# Reshaping a minibinder against a CASTOR ACT domain-containing protein

Our target was a CASTOR ACT domain-containing protein: MIKKKYLKNGKVYVWKETFAIIKAKKPYLKAFANIIDKNETTVIIEQSKYNEKNAIEIEKNWKILTFDMVLPFEVVGFLAKVSKVLADEKIPIFAISAYSTDHILVKEKDLIRAEQKLKELGCTIEDKGSD

We began with this 64-residue minibinder: SRRRYAVVVRRNGRYAFVASARTLERLARKRRVAEAFAEARGLPGPEIFVLDDDGRVIEVEIRQ

The site on the target included a helical stretch from V76 to A87, strand residues F32 to D37 and F94 to S97, and neighboring loops. Every structure and binding effect you will meet here was computed, with nothing measured. Replacements always refer to the binder, and each mutant was built on the parent sequence, the best design up to that point.

## 1. R10->Y + R14->Y + V18->S

We first replaced three strand residues, whose partners were unknown because the starting design had no reliable placement on the target. Relative to that baseline, the replacements lowered predicted affinity. The mutant could not be placed either, leaving no contacts to explain why.

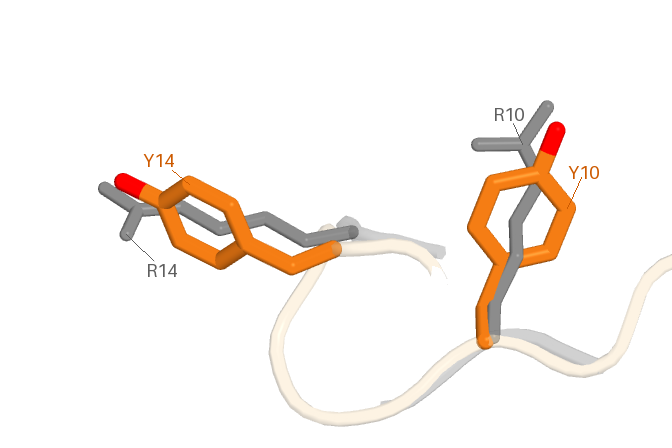
R10->Y and R14->Y, overlaid, with old side chains gray and new ones orange; target residues, blue elsewhere, are too distant to appear. These views use one predicted model apiece and draw its polar contacts as dashes; the text follows the consensus of the predictions, so the two can differ.

## 2. I62->V

Next came a loop isoleucine, again without known partners. As a result of I62->V, predicted affinity increased, and this became the parent sequence. The binder now had a defined pose, with V62 against target F32 and H103. Perhaps the shorter side chain fitted more easily there.

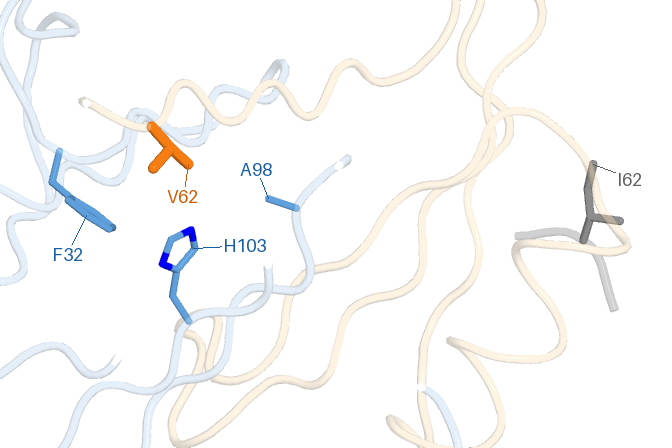
I62->V, overlaid, near target F32, A98 and H103.

## 3. R10->L + R29->L + F37->M

Strand residue R10 formed a salt bridge with target E40, while helix residues R29 and F37 rested against target V76 and I93, respectively. Predicted binding was far worse than the parent's, and the pose became uncertain. Losing the charge pair or the helix packing could have been responsible.

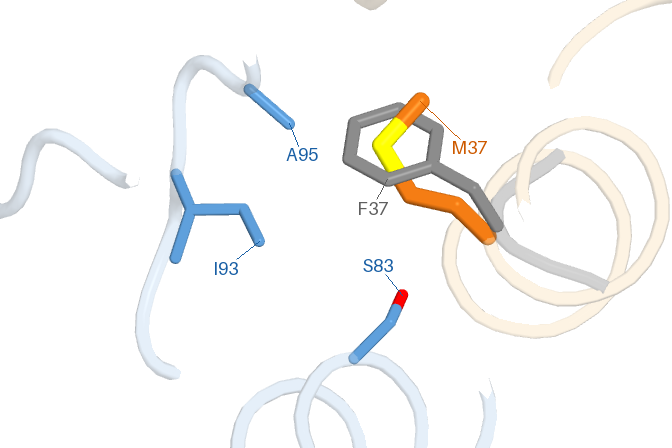
F37->M, overlaid, near target S83, I93 and A95.

## 4. R41->K + D54->S + R63->K

On the helix, R41 hydrogen-bonded to target S83 and lay against A87 and I93. In the loops, D54 had no steady partner, while R63 made a backbone hydrogen bond with target F32 and a salt bridge with E46.

Here, predicted binding went down sharply, and no dependable pose remained. Lysine keeps arginine's charge but lacks its broad, flat tip, which may have mattered at either position.

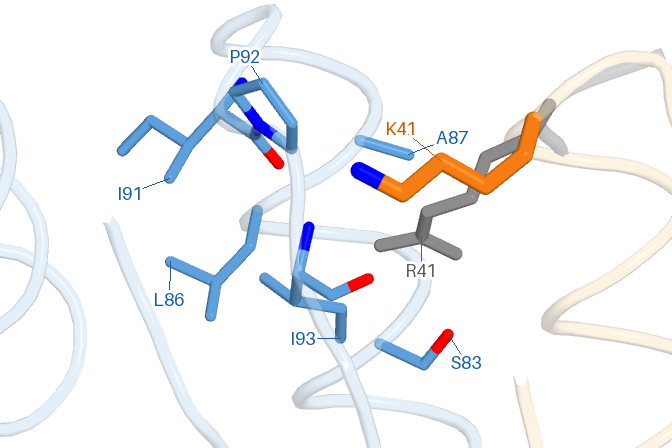
R41->K, overlaid, near target S83, A87 and I93.

## 5. A16->E + E61->Q

A16 paired its backbone with target A95, and strand residue E61 only brushed target F32 to N34. With these replacements, modelled binding came out weaker, without a settled pose. A charged glutamate may have been awkward beside the target's nonpolar strand, although it was never tested alone.

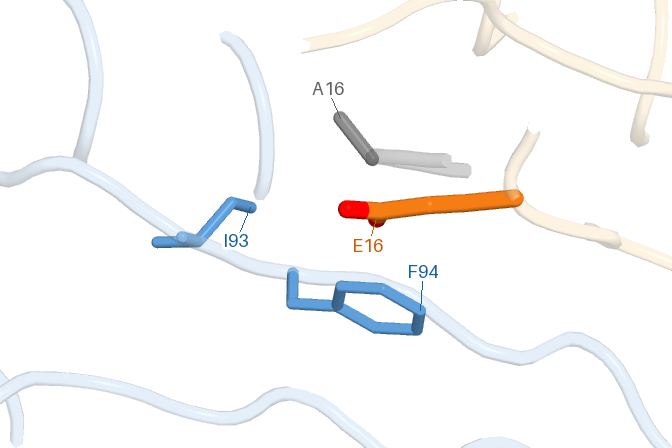
A16->E, overlaid, near target I93 and F94.

## 6. F17->L + K30->Q + R63->Q

Strand residue F17 leaned on target A95, helix residue K30 hydrogen-bonded to the backbone of target A98, and R63 engaged target F32 and E46. As far as predicted binding went, the combination was severely detrimental, and the placement was lost. Removing two positive groups with polar partners was a plausible cause.

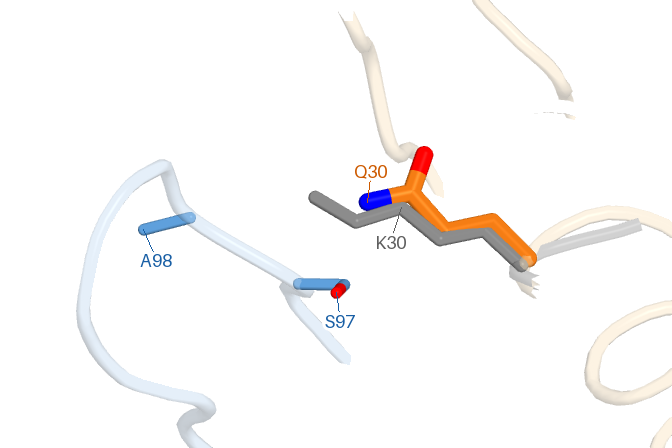
K30->Q, overlaid, near target S97 and A98.

## 7. F17->N + A40->Y

This mutant paired F17, over target A95, with helix residue A40, which grazed target K84 and A87. Against the parent baseline, it greatly lowered predicted affinity and had no clear pose. Asparagine may have been too polar for that contact, or tyrosine too bulky between the helices.

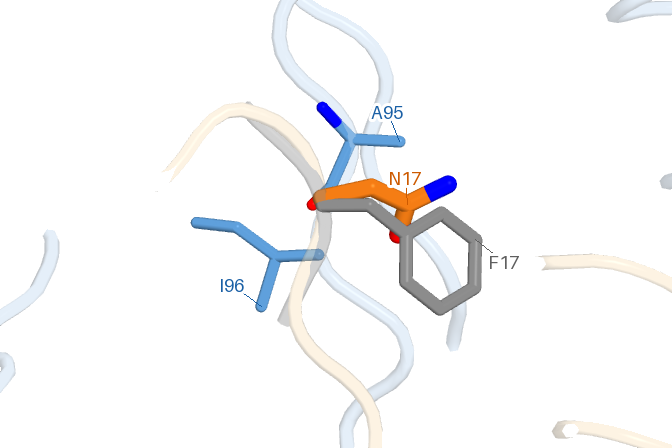
F17->N, overlaid, near target A95 and I96.

## 8. R11->E + A36->F + E59->D

Strand residue R11 hydrogen-bonded to the backbone of target I93. Helix residue A36 just reached target A80, and strand residue E59 skimmed target N34 to I36.

As a result of the replacements, predicted affinity decreased steeply, and the pose was unresolved. Glutamate cannot donate arginine's hydrogen bond, and phenylalanine might have crowded the target helix.

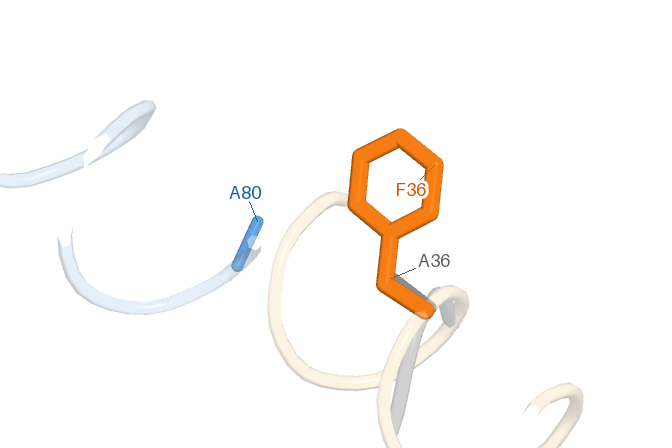
A36->F, overlaid, near target A80.

## 9. S20->F + R26->Q

S20, on the second strand, made only slight contact with target S97, and helix residue R26 had no lasting partner. Predicted binding was far better than the parent's, so both replacements were carried forward.

F20 now paired its backbone with target S97 and set its ring against Y99, while Q26 stayed unengaged. Covering the tyrosine probably helped secure the strand pairing, though we cannot exclude a contribution from Q26.

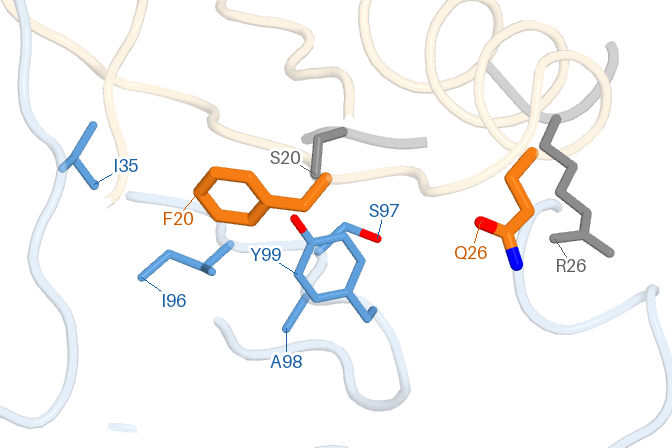
S20->F and R26->Q, with target S97, A98 and Y99.

## 10. K30->A

In this parent, K30 hydrogen-bonded to the backbones of target S97 and A98 and to the serine's side chain. On its replacement, predicted binding went down drastically, and the binder lost its defined position. This change stood alone, so lysine's long reach and hydrogen-donating tip very likely anchored the helix.

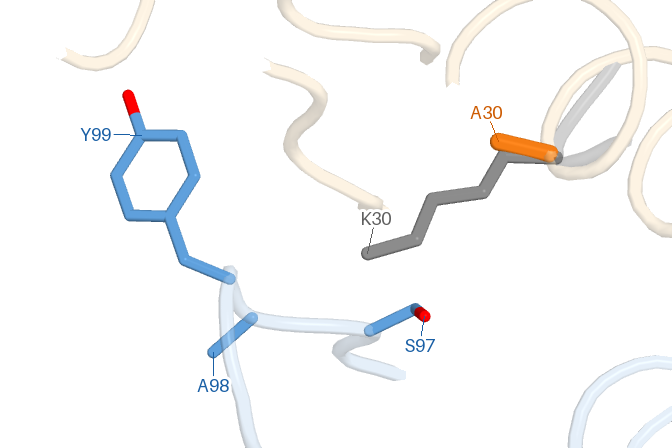
K30->A, overlaid, near target S97, A98 and Y99.

## 11. F17->M + R22->W + R41->K

F17 contacted target A95, loop residue R22 lay along target Y99, and R41 spanned target S83, A87 and I93. With these replacements, computed binding came out much weaker, with no trustworthy pose. Lysine at 41 had now appeared in two poor mutants, but the bulky tryptophan was also a suspect.

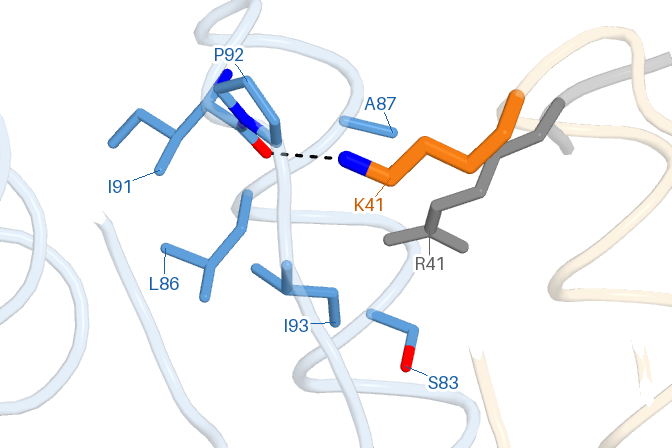
R41->K, near target S83, A87 and I93.

## 12. F20->L + F37->H + L51->V

F20 engaged target S97 and Y99, F37 touched target I93, and strand residue L51 had no steady partner. For predicted binding, this set was roughly neutral, and the parent stayed.

L20 kept the backbone pairing and contacted target A98 and Y99, suggesting that an aromatic ring was optional. H37 retained target I93 and added a hydrogen bond to S83, while V51 remained unengaged. Binder F17 also reached target L79, and R41 the backbone of target I91, without net benefit.

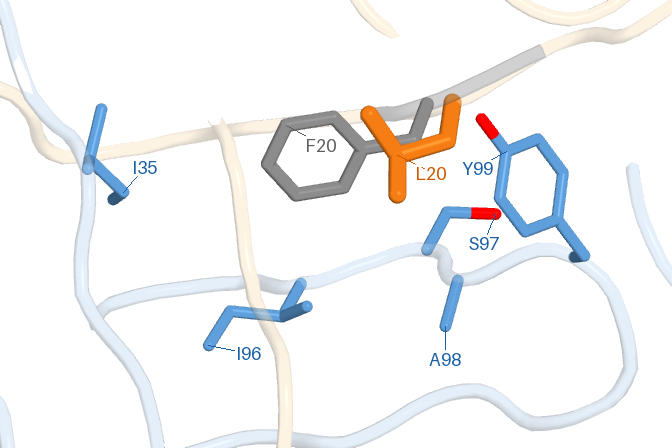
F20->L, near target S97, A98 and Y99.

## 13. V33->L + V62->N

Helix residue V33 nestled against target V76, L79 and A80, whereas V62 no longer had a steady partner in this parent. The pair kept predicted affinity near baseline and was not retained.

L33 held target L79 and A80 but lost V76, binder F37 gained target A95, and N62 made no lasting contact. The helical patch apparently accepted either aliphatic side chain.

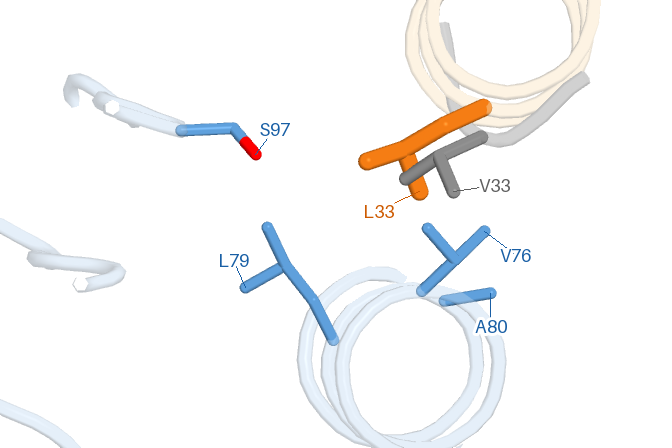
V33->L, near target V76, L79 and A80.

## 14. A19->N + K30->E + E59->D

Strand residue A19 grazed target S97, K30 hydrogen-bonded to target S97 and A98, and E59 rested on target I36. As a result of these replacements, predicted affinity fell heavily, and the pose became unreliable. Glutamate would face backbone oxygens with a negative charge and no hydrogen to donate, a sufficient explanation given K30->A.

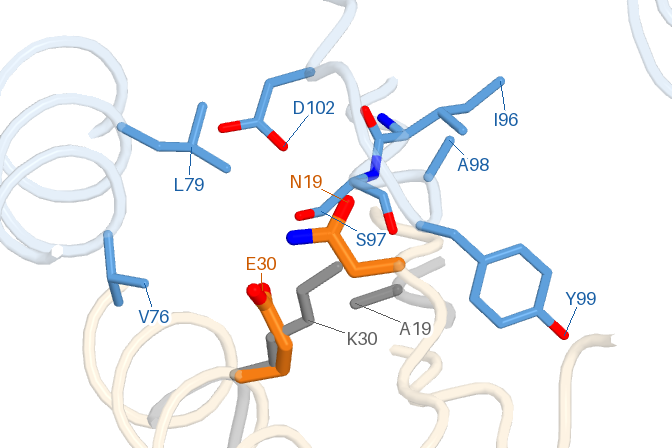
K30->E and A19->N, overlaid, near target S97, A98 and Y99.

## 15. A21->P

A21, at the end of the second strand, lightly touched target Y99. Predicted binding after A21->P was far worse than the parent's.

The pose shifted, and P21 had no steady partner. Binder F20 lost target Y99, and K30 lost its bonds to the target backbone at S97 and A98. Proline's constrained backbone probably displaced these anchors.

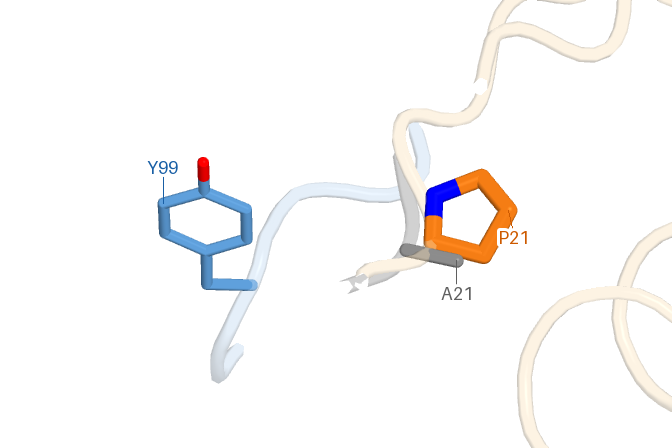
A21->P, near target Y99.

## 16. V57->P

V57, on the fourth strand, sat against target I36. This time, predicted binding stayed about where it was, and we kept the parent.

P57 only skimmed target I36 to K38. However, binder E59 and E61 gained backbone hydrogen bonds with target I36 and N34, respectively, and V60 settled against target I35. Closer strand pairing may have offset the lighter contact.

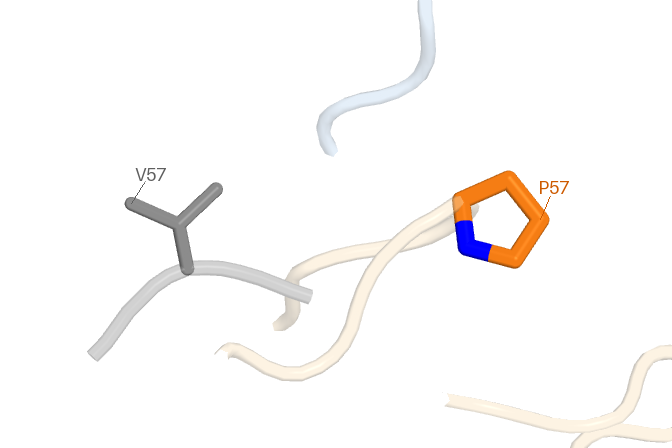
V57->P, overlaid, with no target residue near enough to draw.

## 17. F17->M + R41->F + V60->L

F17 lay on target A95, R41 combined hydrogen bonds to target S83 with packing against A87 and I93, and strand residue V60 scarcely reached target I35. With these replacements, predicted binding came out stronger, and all three were kept.

M17 preserved the contact with target A95. F41 gave up the hydrogen bonds but covered target S83, A87 and I93, while L60 reached target A33, I96 and A98. Better nonpolar packing was the likely reason, although no replacement was isolated.

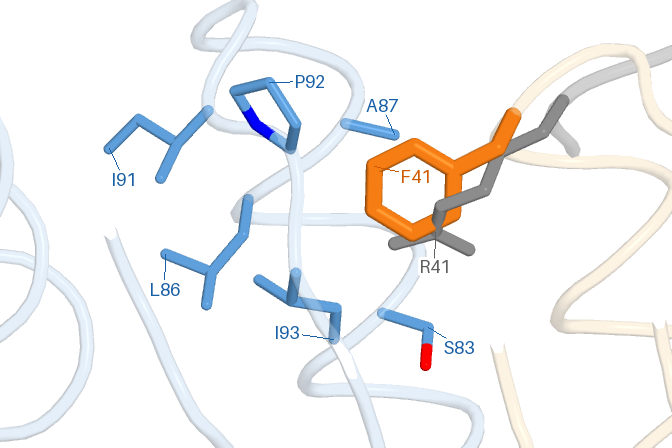
R41->F, near target S83, A87 and I93.

## What the predictions favor

The best design carried F17->M + S20->F + R26->Q + R41->F + V60->L + I62->V, and was predicted to bind far better than the start, with a confidently modelled interface.

Its sequence was: SRRRYAVVVRRNGRYAMVAFARTLEQLARKRRVAEAFAEAFGLPGPEIFVLDDDGRVIELEVRQ

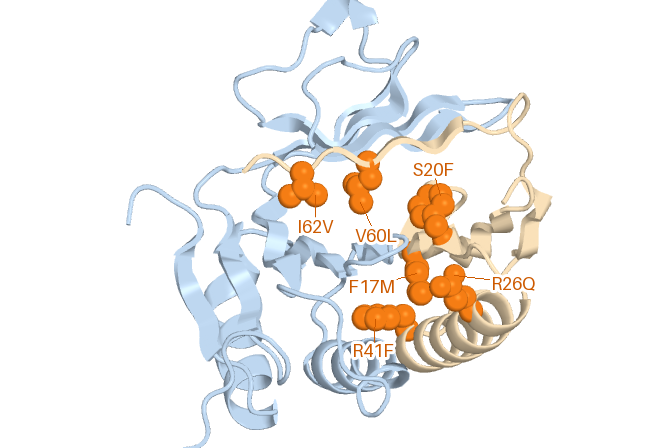
The final complex, with the target pale blue, the binder pale orange and the changed side chains as orange spheres.

For this target, the predictions favored a binder strand pairing its backbone with target A95 and S97 through positions 16, 18 and 20. They favored phenylalanine or leucine at 20 against target Y99 and, most clearly, lysine at 30 donating hydrogen bonds to target S97 and A98.

Around that core, the favored surface was largely nonpolar: valine or leucine at 33 against target L79 and A80, rings at 37 and 41 over target I93, methionine or phenylalanine at 17, and leucine at 60 beside target I96. Binder arginines 10, 14 and 56 paired with target D37, E57 or E59 in the final model, though their individual value was untested.

The clearest things to avoid were losing K30 and placing proline at 21. Lysine at 41, aspartate at 59, replacing R63, and bulky rings at 36 or 40 also accompanied weaker predicted binding, but only in combination with other changes.